# Antibody Fv mutants against D,D-heptose 1,7-bisphosphate phosphatase

The target was D,D-heptose 1,7-bisphosphate phosphatase from Burkholderiaceae.

Target sequence: MEHEQRLIILSRDGVINEDRGVIATPDDWVALPDSLKAIARLNRAHFRVVVATNQPGIMQGKLNVFDLNAIHKKMHEEVEAAGGYIEAVFFCPHTPDAGCSCRKPSPTMLQEIADRFEVPLNEVIYVGDTINDMNAAQRAGCQPFLVLTGQGNMTYAKGDVPDAAHVRVNLAAVVKELVGVV

Starting Fv, with VH and VL each numbered sequentially: VH: EVQLVQSGAEVKKPGESLKISCKGSGYTFEDYIIGWVRQMPGKGLEWMGDIHLFTLGTTYSEKFKVQVTISADKSISTAYLQWSSLKASDTAMYYCAREREEDDEEIILVFAYWGQGTLVTVSS VL: DIVMTQTPLSLSVTPGQPASISCRSSQSLTTSNGNRFLHWYLQKPGQSPQLLIYKISDRFSGVPDRFSGSGSGTDFTLKISRVEAEDVGVYYCSQSIRNLVTFGQGTKVEIK

In silico complex, binder last:
Amino acid sequence: MEHEQRLIILSRDGVINEDRGVIATPDDWVALPDSLKAIARLNRAHFRVVVATNQPGIMQGKLNVFDLNAIHKKMHEEVEAAGGYIEAVFFCPHTPDAGCSCRKPSPTMLQEIADRFEVPLNEVIYVGDTINDMNAAQRAGCQPFLVLTGQGNMTYAKGDVPDAAHVRVNLAAVVKELVGVV
Amino acid sequence: EVQLVQSGAEVKKPGESLKISCKGSGYTFEDYIIGWVRQMPGKGLEWMGDIHLFTLGTTYSEKFKVQVTISADKSISTAYLQWSSLKASDTAMYYCAREREEDDEEIILVFAYWGQGTLVTVSS
Amino acid sequence: DIVMTQTPLSLSVTPGQPASISCRSSQSLTTSNGNRFLHWYLQKPGQSPQLLIYKISDRFSGVPDRFSGSGSGTDFTLKISRVEAEDVGVYYCSQSIRNLVTFGQGTKVEIK
Repeated sequence: MEHEQRLIILSRDGVINEDRGVIATPDDWVALPDSLKAIARLNRAHFRVVVATNQPGIMQGKLNVFDLNAIHKKMHEEVEAAGGYIEAVFFCPHTPDAGCSCRKPSPTMLQEIADRFEVPLNEVIYVGDTINDMNAAQRAGCQPFLVLTGQGNMTYAKGDVPDAAHVRVNLAAVVKELVGVV
Repeated sequence: EVQLVQSGAEVKKPGESLKISCKGSGYTFEDYIIGWVRQMPGKGLEWMGDIHLFTLGTTYSEKFKVQVTISADKSISTAYLQWSSLKASDTAMYYCAREREEDDEEIILVFAYWGQGTLVTVSS
Repeated sequence: DIVMTQTPLSLSVTPGQPASISCRSSQSLTTSNGNRFLHWYLQKPGQSPQLLIYKISDRFSGVPDRFSGSGSGTDFTLKISRVEAEDVGVYYCSQSIRNLVTFGQGTKVEIK
């Protein structure tokens, strides 16, 4: 099993699904147009796809881990229905002021993912929609892609985005650049 | 029209190397996966692996991953299947096949267009 | 690896009569959302394989409507409503879950 496979890490909200503030139930989770097929195209091109997401609603008491598991079950099922596969989901349950080590813009989740998947960080692509995503990628040494879905337009307009970030309108556009779909 | 044209039949001895080819035409070559399928004499079909032509990324069946190399040259619209050291048990028909076009609902790997096959005979 | 098991392995049919081929997978090929990773190919004598049915029940371009596919979970069926002489050959089911492909052993269809 010594295949060289590329690794891409996706933020969840605003990249895969609509950013609706707090997503506390499966009904709140709604895929963005073409995002599910984009994940399937990545898999077809032999990318391993992993999710890294901040979920402060857990610490805030707006949802619990069982609620999060139900949301992710829906996400996995819809991705699989489109022909795709998310290999793992990493999350941080903390609020910004909690002093944890896992919450983006800390690079920790990206580093743990790269270590587990045994891929050098500079070969890892990270797709996000917030300045926290871009800063996490920069600090980890990943290749940053900013999508303009979710909070992405506001993130771009503020002008704090690292020069290295590739800006695209949505996940489907990122994937088209990476894997050349028709 | 989509066409896949494979290189001609090969007669080889055990231990020799071999590289067979599959040339695509009638479509944008780098947009699709090309797979390789083995059919031993009188037997069924076995998927060996495939290559994504835009990225050149490959996936292999566990059975074949150390036995063959799949590669491509985009400049001439050609995919390759290669052995470094043939065995008598490699005697078979080898097909290349291109995946079906994507539809609006889902992305599923299925082989819609097939080459004519390359017969490889390995005997002492 | 997902094992695909076809029954019968051989089938002899009077022209104009129906034929049915079963395919069983060692694990589910569909999800609760209807994901369909099961396909059928035909290899006529002396020819390359050709795609017949994909995504369980969708006919590929140019395939006559006498061919139909059905099934879910682990159990799938290809039906030929009225077998014609040109339908002779070996039928293979195939799965492609997570872009890893396996084929069934094949079912040889002959005319009596």

All structures and binding effects described here were predicted by computation, and none was measured.

## CDR-H2, CDR-H3 and the VL loops

The first mutant, VH F54N + E102Q, was predicted to bind far more weakly than the starting design, which remained the incumbent. VH Phe54 had rested against target Leu178, Val179 and Gly180, while VH Glu102 had formed salt bridges with target Arg41 and Arg44. The mutant could not be placed reliably on the target. Losing the aromatic ring, the charge or both may have been responsible.

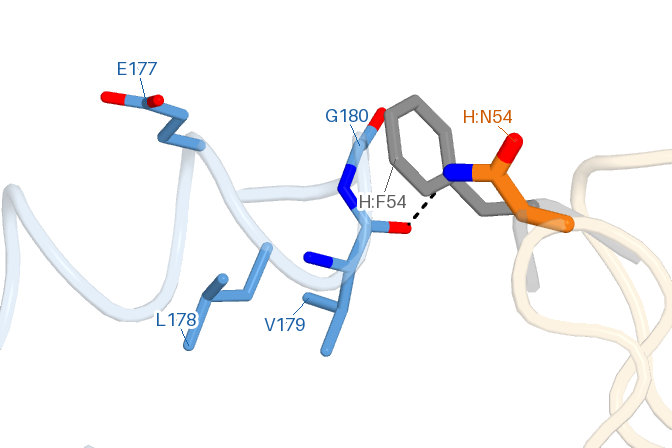
VH F54N, with the old side chain in gray, the new one in orange and target Glu177, Leu178, Val179 and Gly180 in blue. The close-ups each come from a single predicted structure, whose polar contacts are dashed; the text counts only contacts that most of the models share.

VH G57R + VL S32R modified both chains, and modelled affinity fell sharply. VH Gly57 had only grazed target His46, as VL Ser32 had target Glu77. No dependable complex emerged, and such faint original contacts did not reveal which arginine was at fault.

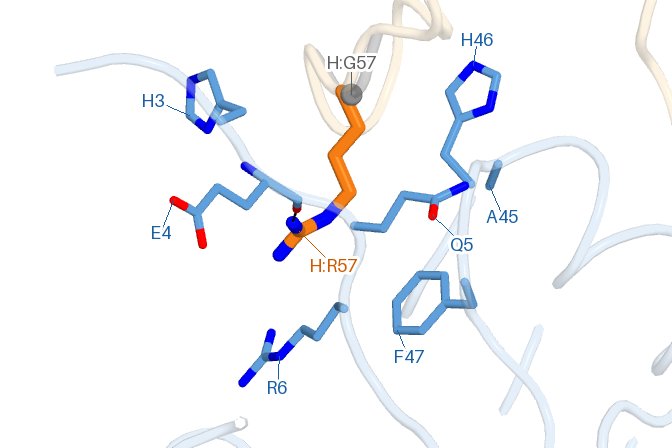
VH G57R beside target His3, Arg6, His46 and Phe47.

The computed affinity of VH D103E + E105Y sank far below the incumbent's. Both original residues had brushed target Lys37, and VH Glu105 had also skimmed target Ala82. The mutant's binding mode was uncertain. Removing a negative charge near the lysine might have mattered, but the contacts were too slight to explain the drop.

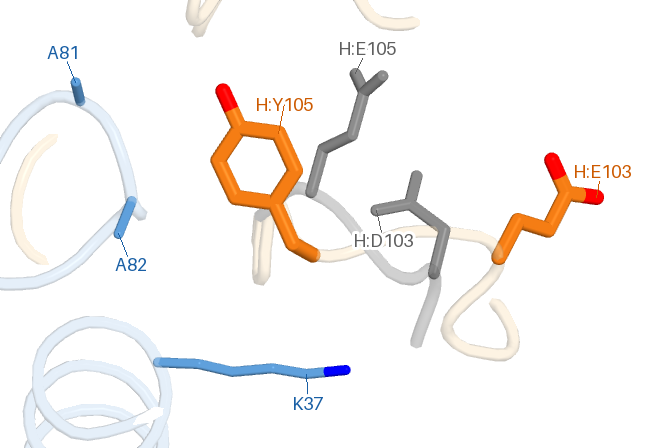
VH D103E + E105Y near target Lys37, Ala81 and Ala82.

With the incumbent as the baseline, VL R98Y greatly lowered predicted affinity. VL Arg98 had lain against target Tyr85 and hydrogen-bonded to it, whereas the mutant gave no convincing arrangement. This substitution came alone, so the loss was its own. The rigid ring probably could not reproduce the reach and polar tip of arginine.

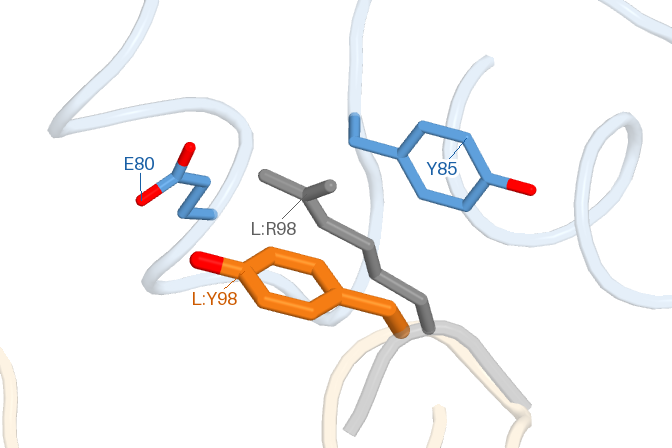
VL R98Y with target Glu80 and Tyr85.

## Around target Arg44

The VH E99L + VL N33S mutant was expected to show weaker binding than the incumbent. VH Leu99 kept the packing of Glu99 against target Arg44 but lost the salt bridge, and VL Ser33 scarcely reached target Ala81, where Asn33 had rested. Elsewhere, the VH Gly57 backbone gained a hydrogen bond to target His46, and VL Asn99 met target Arg44. The missing charge pair was a plausible cause, though it was not isolated.

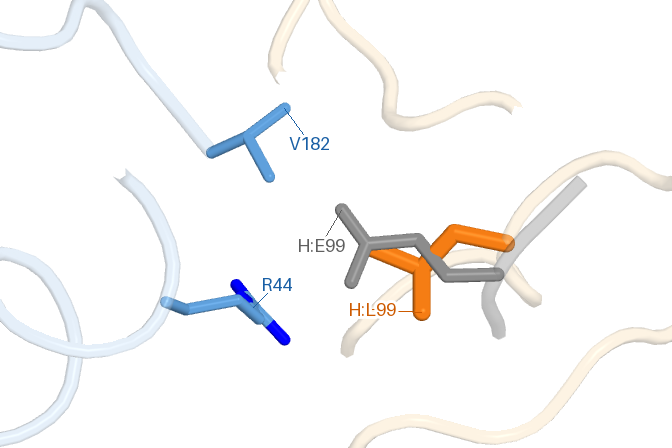
VH E99L with target Arg44 and Val182.

VH E30T altered CDR-H1, and computed affinity held about steady. Neither glutamate nor threonine made a lasting contact with the target, which probably explained the indifference. The substitution was not kept.

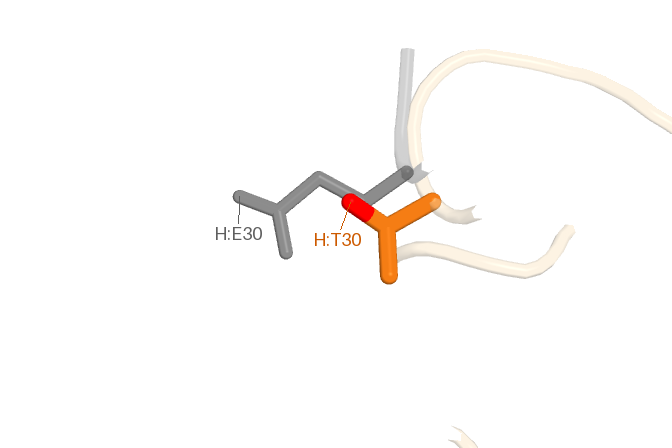
VH E30T, with no target residue close enough to draw.

The predicted affinity of VH E99W + E106L dropped far beneath the incumbent's. VH Glu99 had supplied a salt bridge to target Arg44, and VH Glu106 had leaned on target Ala82. No trustworthy complex was obtained. Both mutants lacking VH Glu99 had now lost ground, suggesting that its charge mattered, although each carried a second substitution.

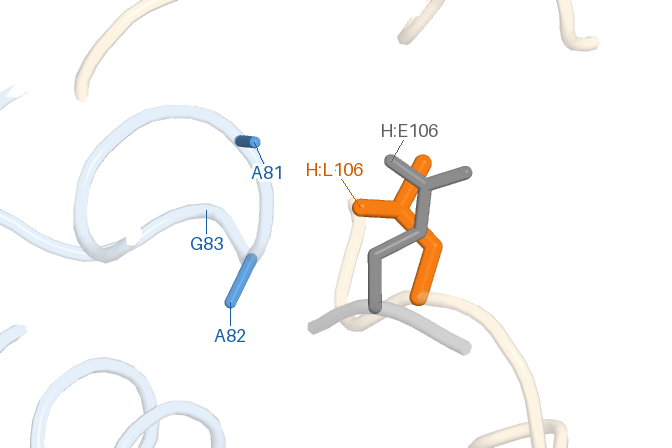
VH E106L beside target Ala81, Ala82 and Gly83.

## The patches at target His46 and Glu80 to Ala82

Relative to the incumbent, VH T55M + T58Q cut modelled affinity severely. VH Thr55 had sat against target Val179, and VH Thr58 had lightly touched target His46. The mutant's position on the target was unresolved. Longer side chains may have crowded this part of CDR-H2, but their effects could not be separated.

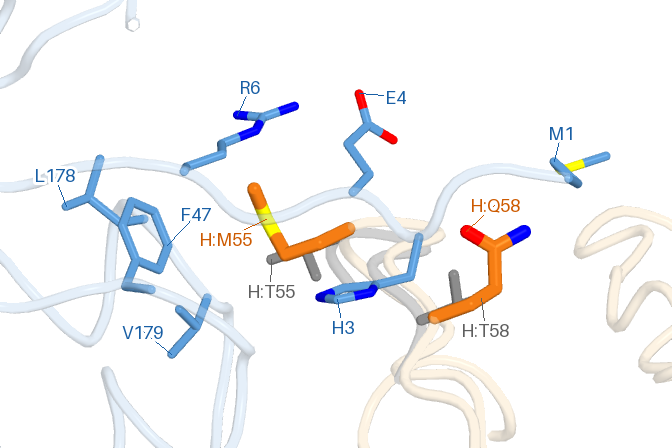
VH T55M + T58Q among target His3, Arg6, Phe47, Leu178 and Val179.

VL S32R + N35W was predicted to bind on par with the incumbent and was not adopted. VL Trp35 preserved the packing of Asn35 against target Glu80 and Ala81 but gave up its hydrogen bond to the Glu80 backbone. VL Arg32 found no stable partner, where serine had grazed target Glu77. Its tolerance here hinted that VH G57R had been the harmful half of the earlier arginine pair.

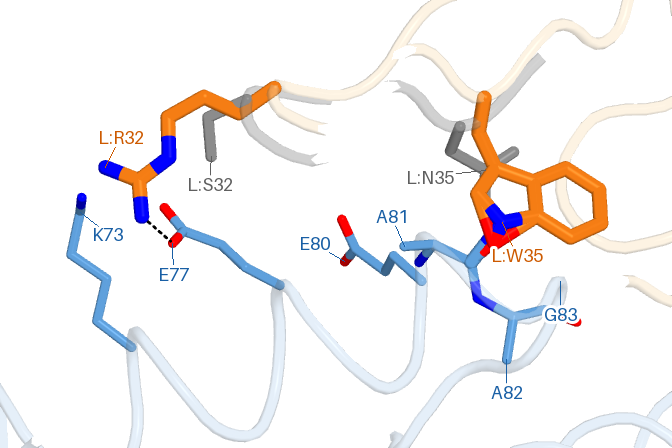
VL S32R + N35W near target Glu77, Glu80 and Ala81.

VH T58S + VL N99S introduced two serines, and expected affinity fell steeply. VH Thr58 had only skimmed target His46, whereas VL Asn99 had hydrogen-bonded to the backbone of target Asn43. Serine may have been too short to keep that bond, but without a reliable structure neither substitution could be singled out.

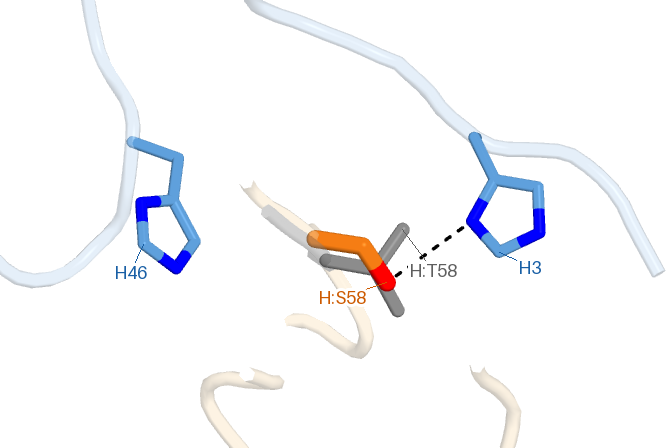
VH T58S with target His3 and His46.

The predicted affinity of VH E106M rose far above that of the starting design, and this mutant became the incumbent. Methionine lay against target Ala82, as glutamate had. Elsewhere, the VH Asp31 backbone gained a hydrogen bond to target Arg44, VH His52 settled against the same arginine, and VH Glu102 gained a salt bridge to target Lys37. A flexible, uncharged side chain probably suited the small nonpolar alanine better and may have helped the loops seat. Leucine had been tried here only alongside VH E99W, so its own effect remained unknown.

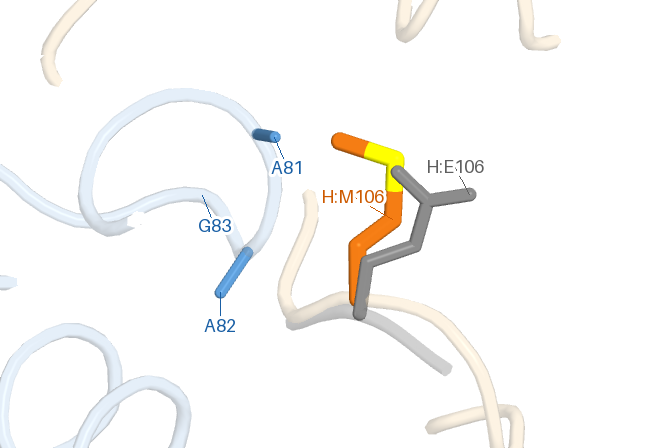
VH E106M beside target Ala81, Ala82 and Gly83.

## The target's N-terminus and Lys37 to Phe47

Against this new baseline, VH G57L + D104P raised computed affinity, and both substitutions were carried forward. In the incumbent, the VH Gly57 backbone had hydrogen-bonded to target His46. Leucine instead nestled among target His3, Arg6, His46 and Phe47. VH Pro104 retained the backbone hydrogen bond that aspartate had made to target Lys37.

VH Thr55 also gained a hydrogen bond to the backbone of target Ala45, and VH Thr58 formed a backbone-to-backbone bond with target His3, while VL Thr31 lost its packing against target Glu80. Leucine plausibly filled space left by glycine without placing a positive charge near target Arg6, as arginine would have. Its share of the gain was not isolated in this pair.

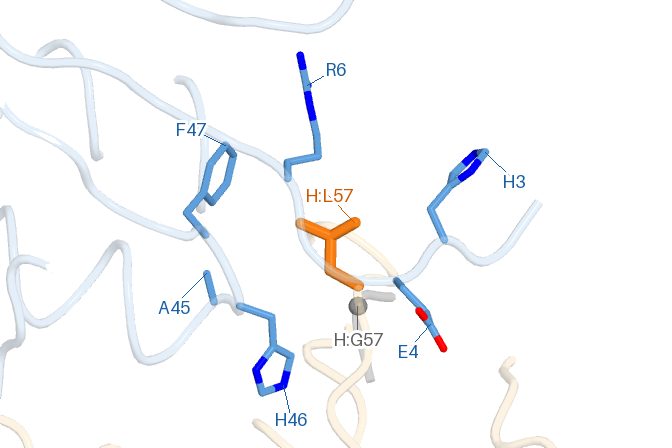
VH G57L among target His3, Arg6, His46 and Phe47.

The VH I107F + VL S32R mutant was modelled as a weaker binder than the incumbent and was set aside. VH Ile107 had fitted against target Lys37, Ala40, Arg41 and Arg44. Phenylalanine kept only Arg44 of these, along with the backbone hydrogen bond to target Ala82. VH Glu99 stopped packing against target Arg44, while VH Glu102 began to pack against target Lys37. VL position 32 grazed target Glu77 before and after, so a poor fit of the flat ring along the helix seemed the likelier cause.

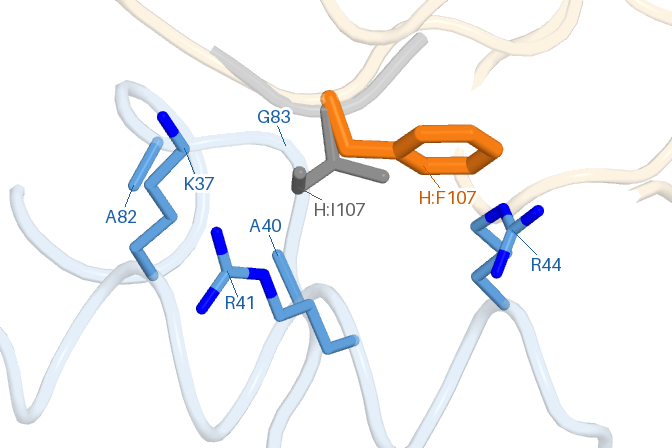
VH I107F with target Lys37, Ala40, Arg41, Arg44 and Ala82.

The binder was next modified through VH T59S + P104D, and its predicted affinity stayed roughly level, leaving the incumbent in place. VH Ser59 still touched target His46 but lacked threonine's hydrogen bond, and VH Glu102 lost its salt bridge to target Lys37. The restored VH Asp104 bonded to that lysine through its backbone, just as proline had. This suggested that VH Leu57 had mattered more than proline in the earlier gain, unless the two substitutions here offset each other.

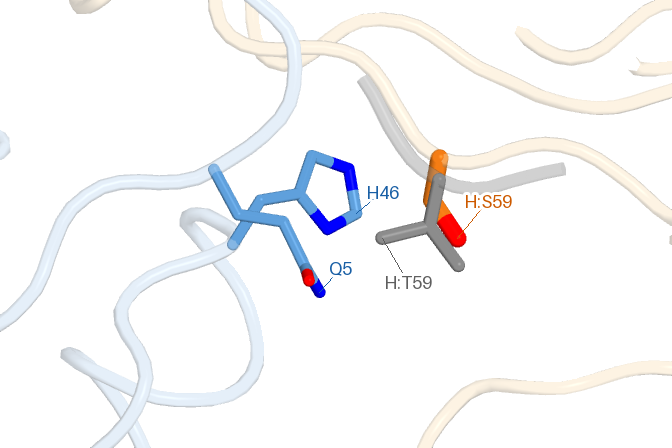
VH T59S with target Gln5 and His46.

## The VL periphery

The computed affinity of VL R36S + I56A climbed above the incumbent's, and the pair was kept. Neither position held a persistent target contact before or after. VL Thr31 came to rest against target Ala81, and VH Glu99 lost its packing against target Arg44 while keeping the salt bridge. These contacts did not explain the gain, which may have come indirectly from a shift in the VL loops.

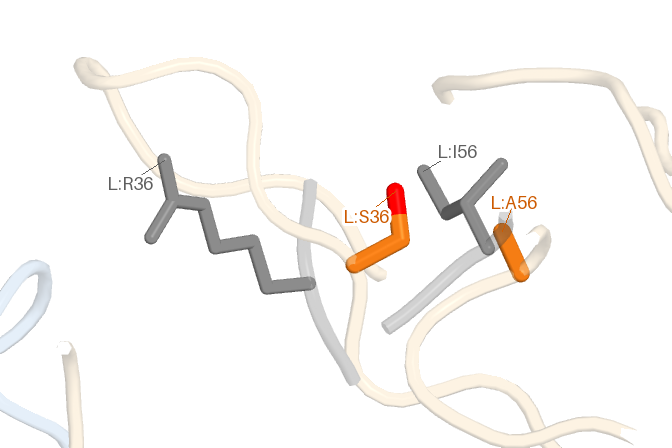
VL R36S + I56A, with no target residue near enough to draw.

## The whole interface

The best design overall carried VH G57L + D104P + E106M and VL R36S + I56A. It was predicted to bind far better than the starting Fv, with a confidently modelled interface.

Final Fv: VH: EVQLVQSGAEVKKPGESLKISCKGSGYTFEDYIIGWVRQMPGKGLEWMGDIHLFTLLTTYSEKFKVQVTISADKSISTAYLQWSSLKASDTAMYYCAREREEDPEMIILVFAYWGQGTLVTVSS VL: DIVMTQTPLSLSVTPGQPASISCRSSQSLTTSNGNSFLHWYLQKPGQSPQLLIYKASDRFSGVPDRFSGSGSGTDFTLKISRVEAEDVGVYYCSQSIRNLVTFGQGTKVEIK

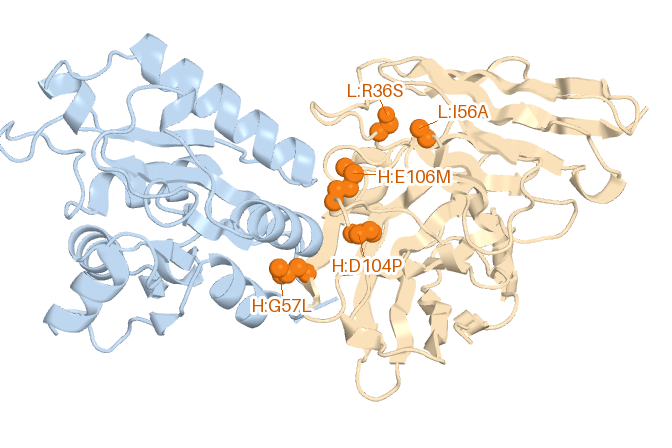
The whole final complex, with the target in pale blue, the binder in pale orange and the side chains that differ from the start as orange spheres.

The predictions favored acidic side chains at VH 99 and 102, facing the target's basic Lys37, Arg41 and Arg44. Next to them, they favored branched, aliphatic VH Ile107 along that helix and nonpolar VH Met106 against target Ala82, the only gain traced to a single substitution.

In CDR-H2, the preferred design had aromatic VH Phe54 on target Leu178 to Gly180, VH His52 and compact Thr55 on target Val179, and hydrophobic VH Leu57 beside target His46 and Phe47. Polar VH Asp50 and Thr59 hydrogen-bonded to that histidine, although the threonine's bond appeared dispensable. In VL, the predictions favored Arg98 against target Tyr85 and, as a pair, small residues at 36 and 56.

The clearest substitution to avoid was VL R98Y. Evidence from paired substitutions also argued against removing the charge at VH 99 or 102, replacing the ring at VH 54 with a small polar group, and placing arginine at VH 57 or phenylalanine at VH 107.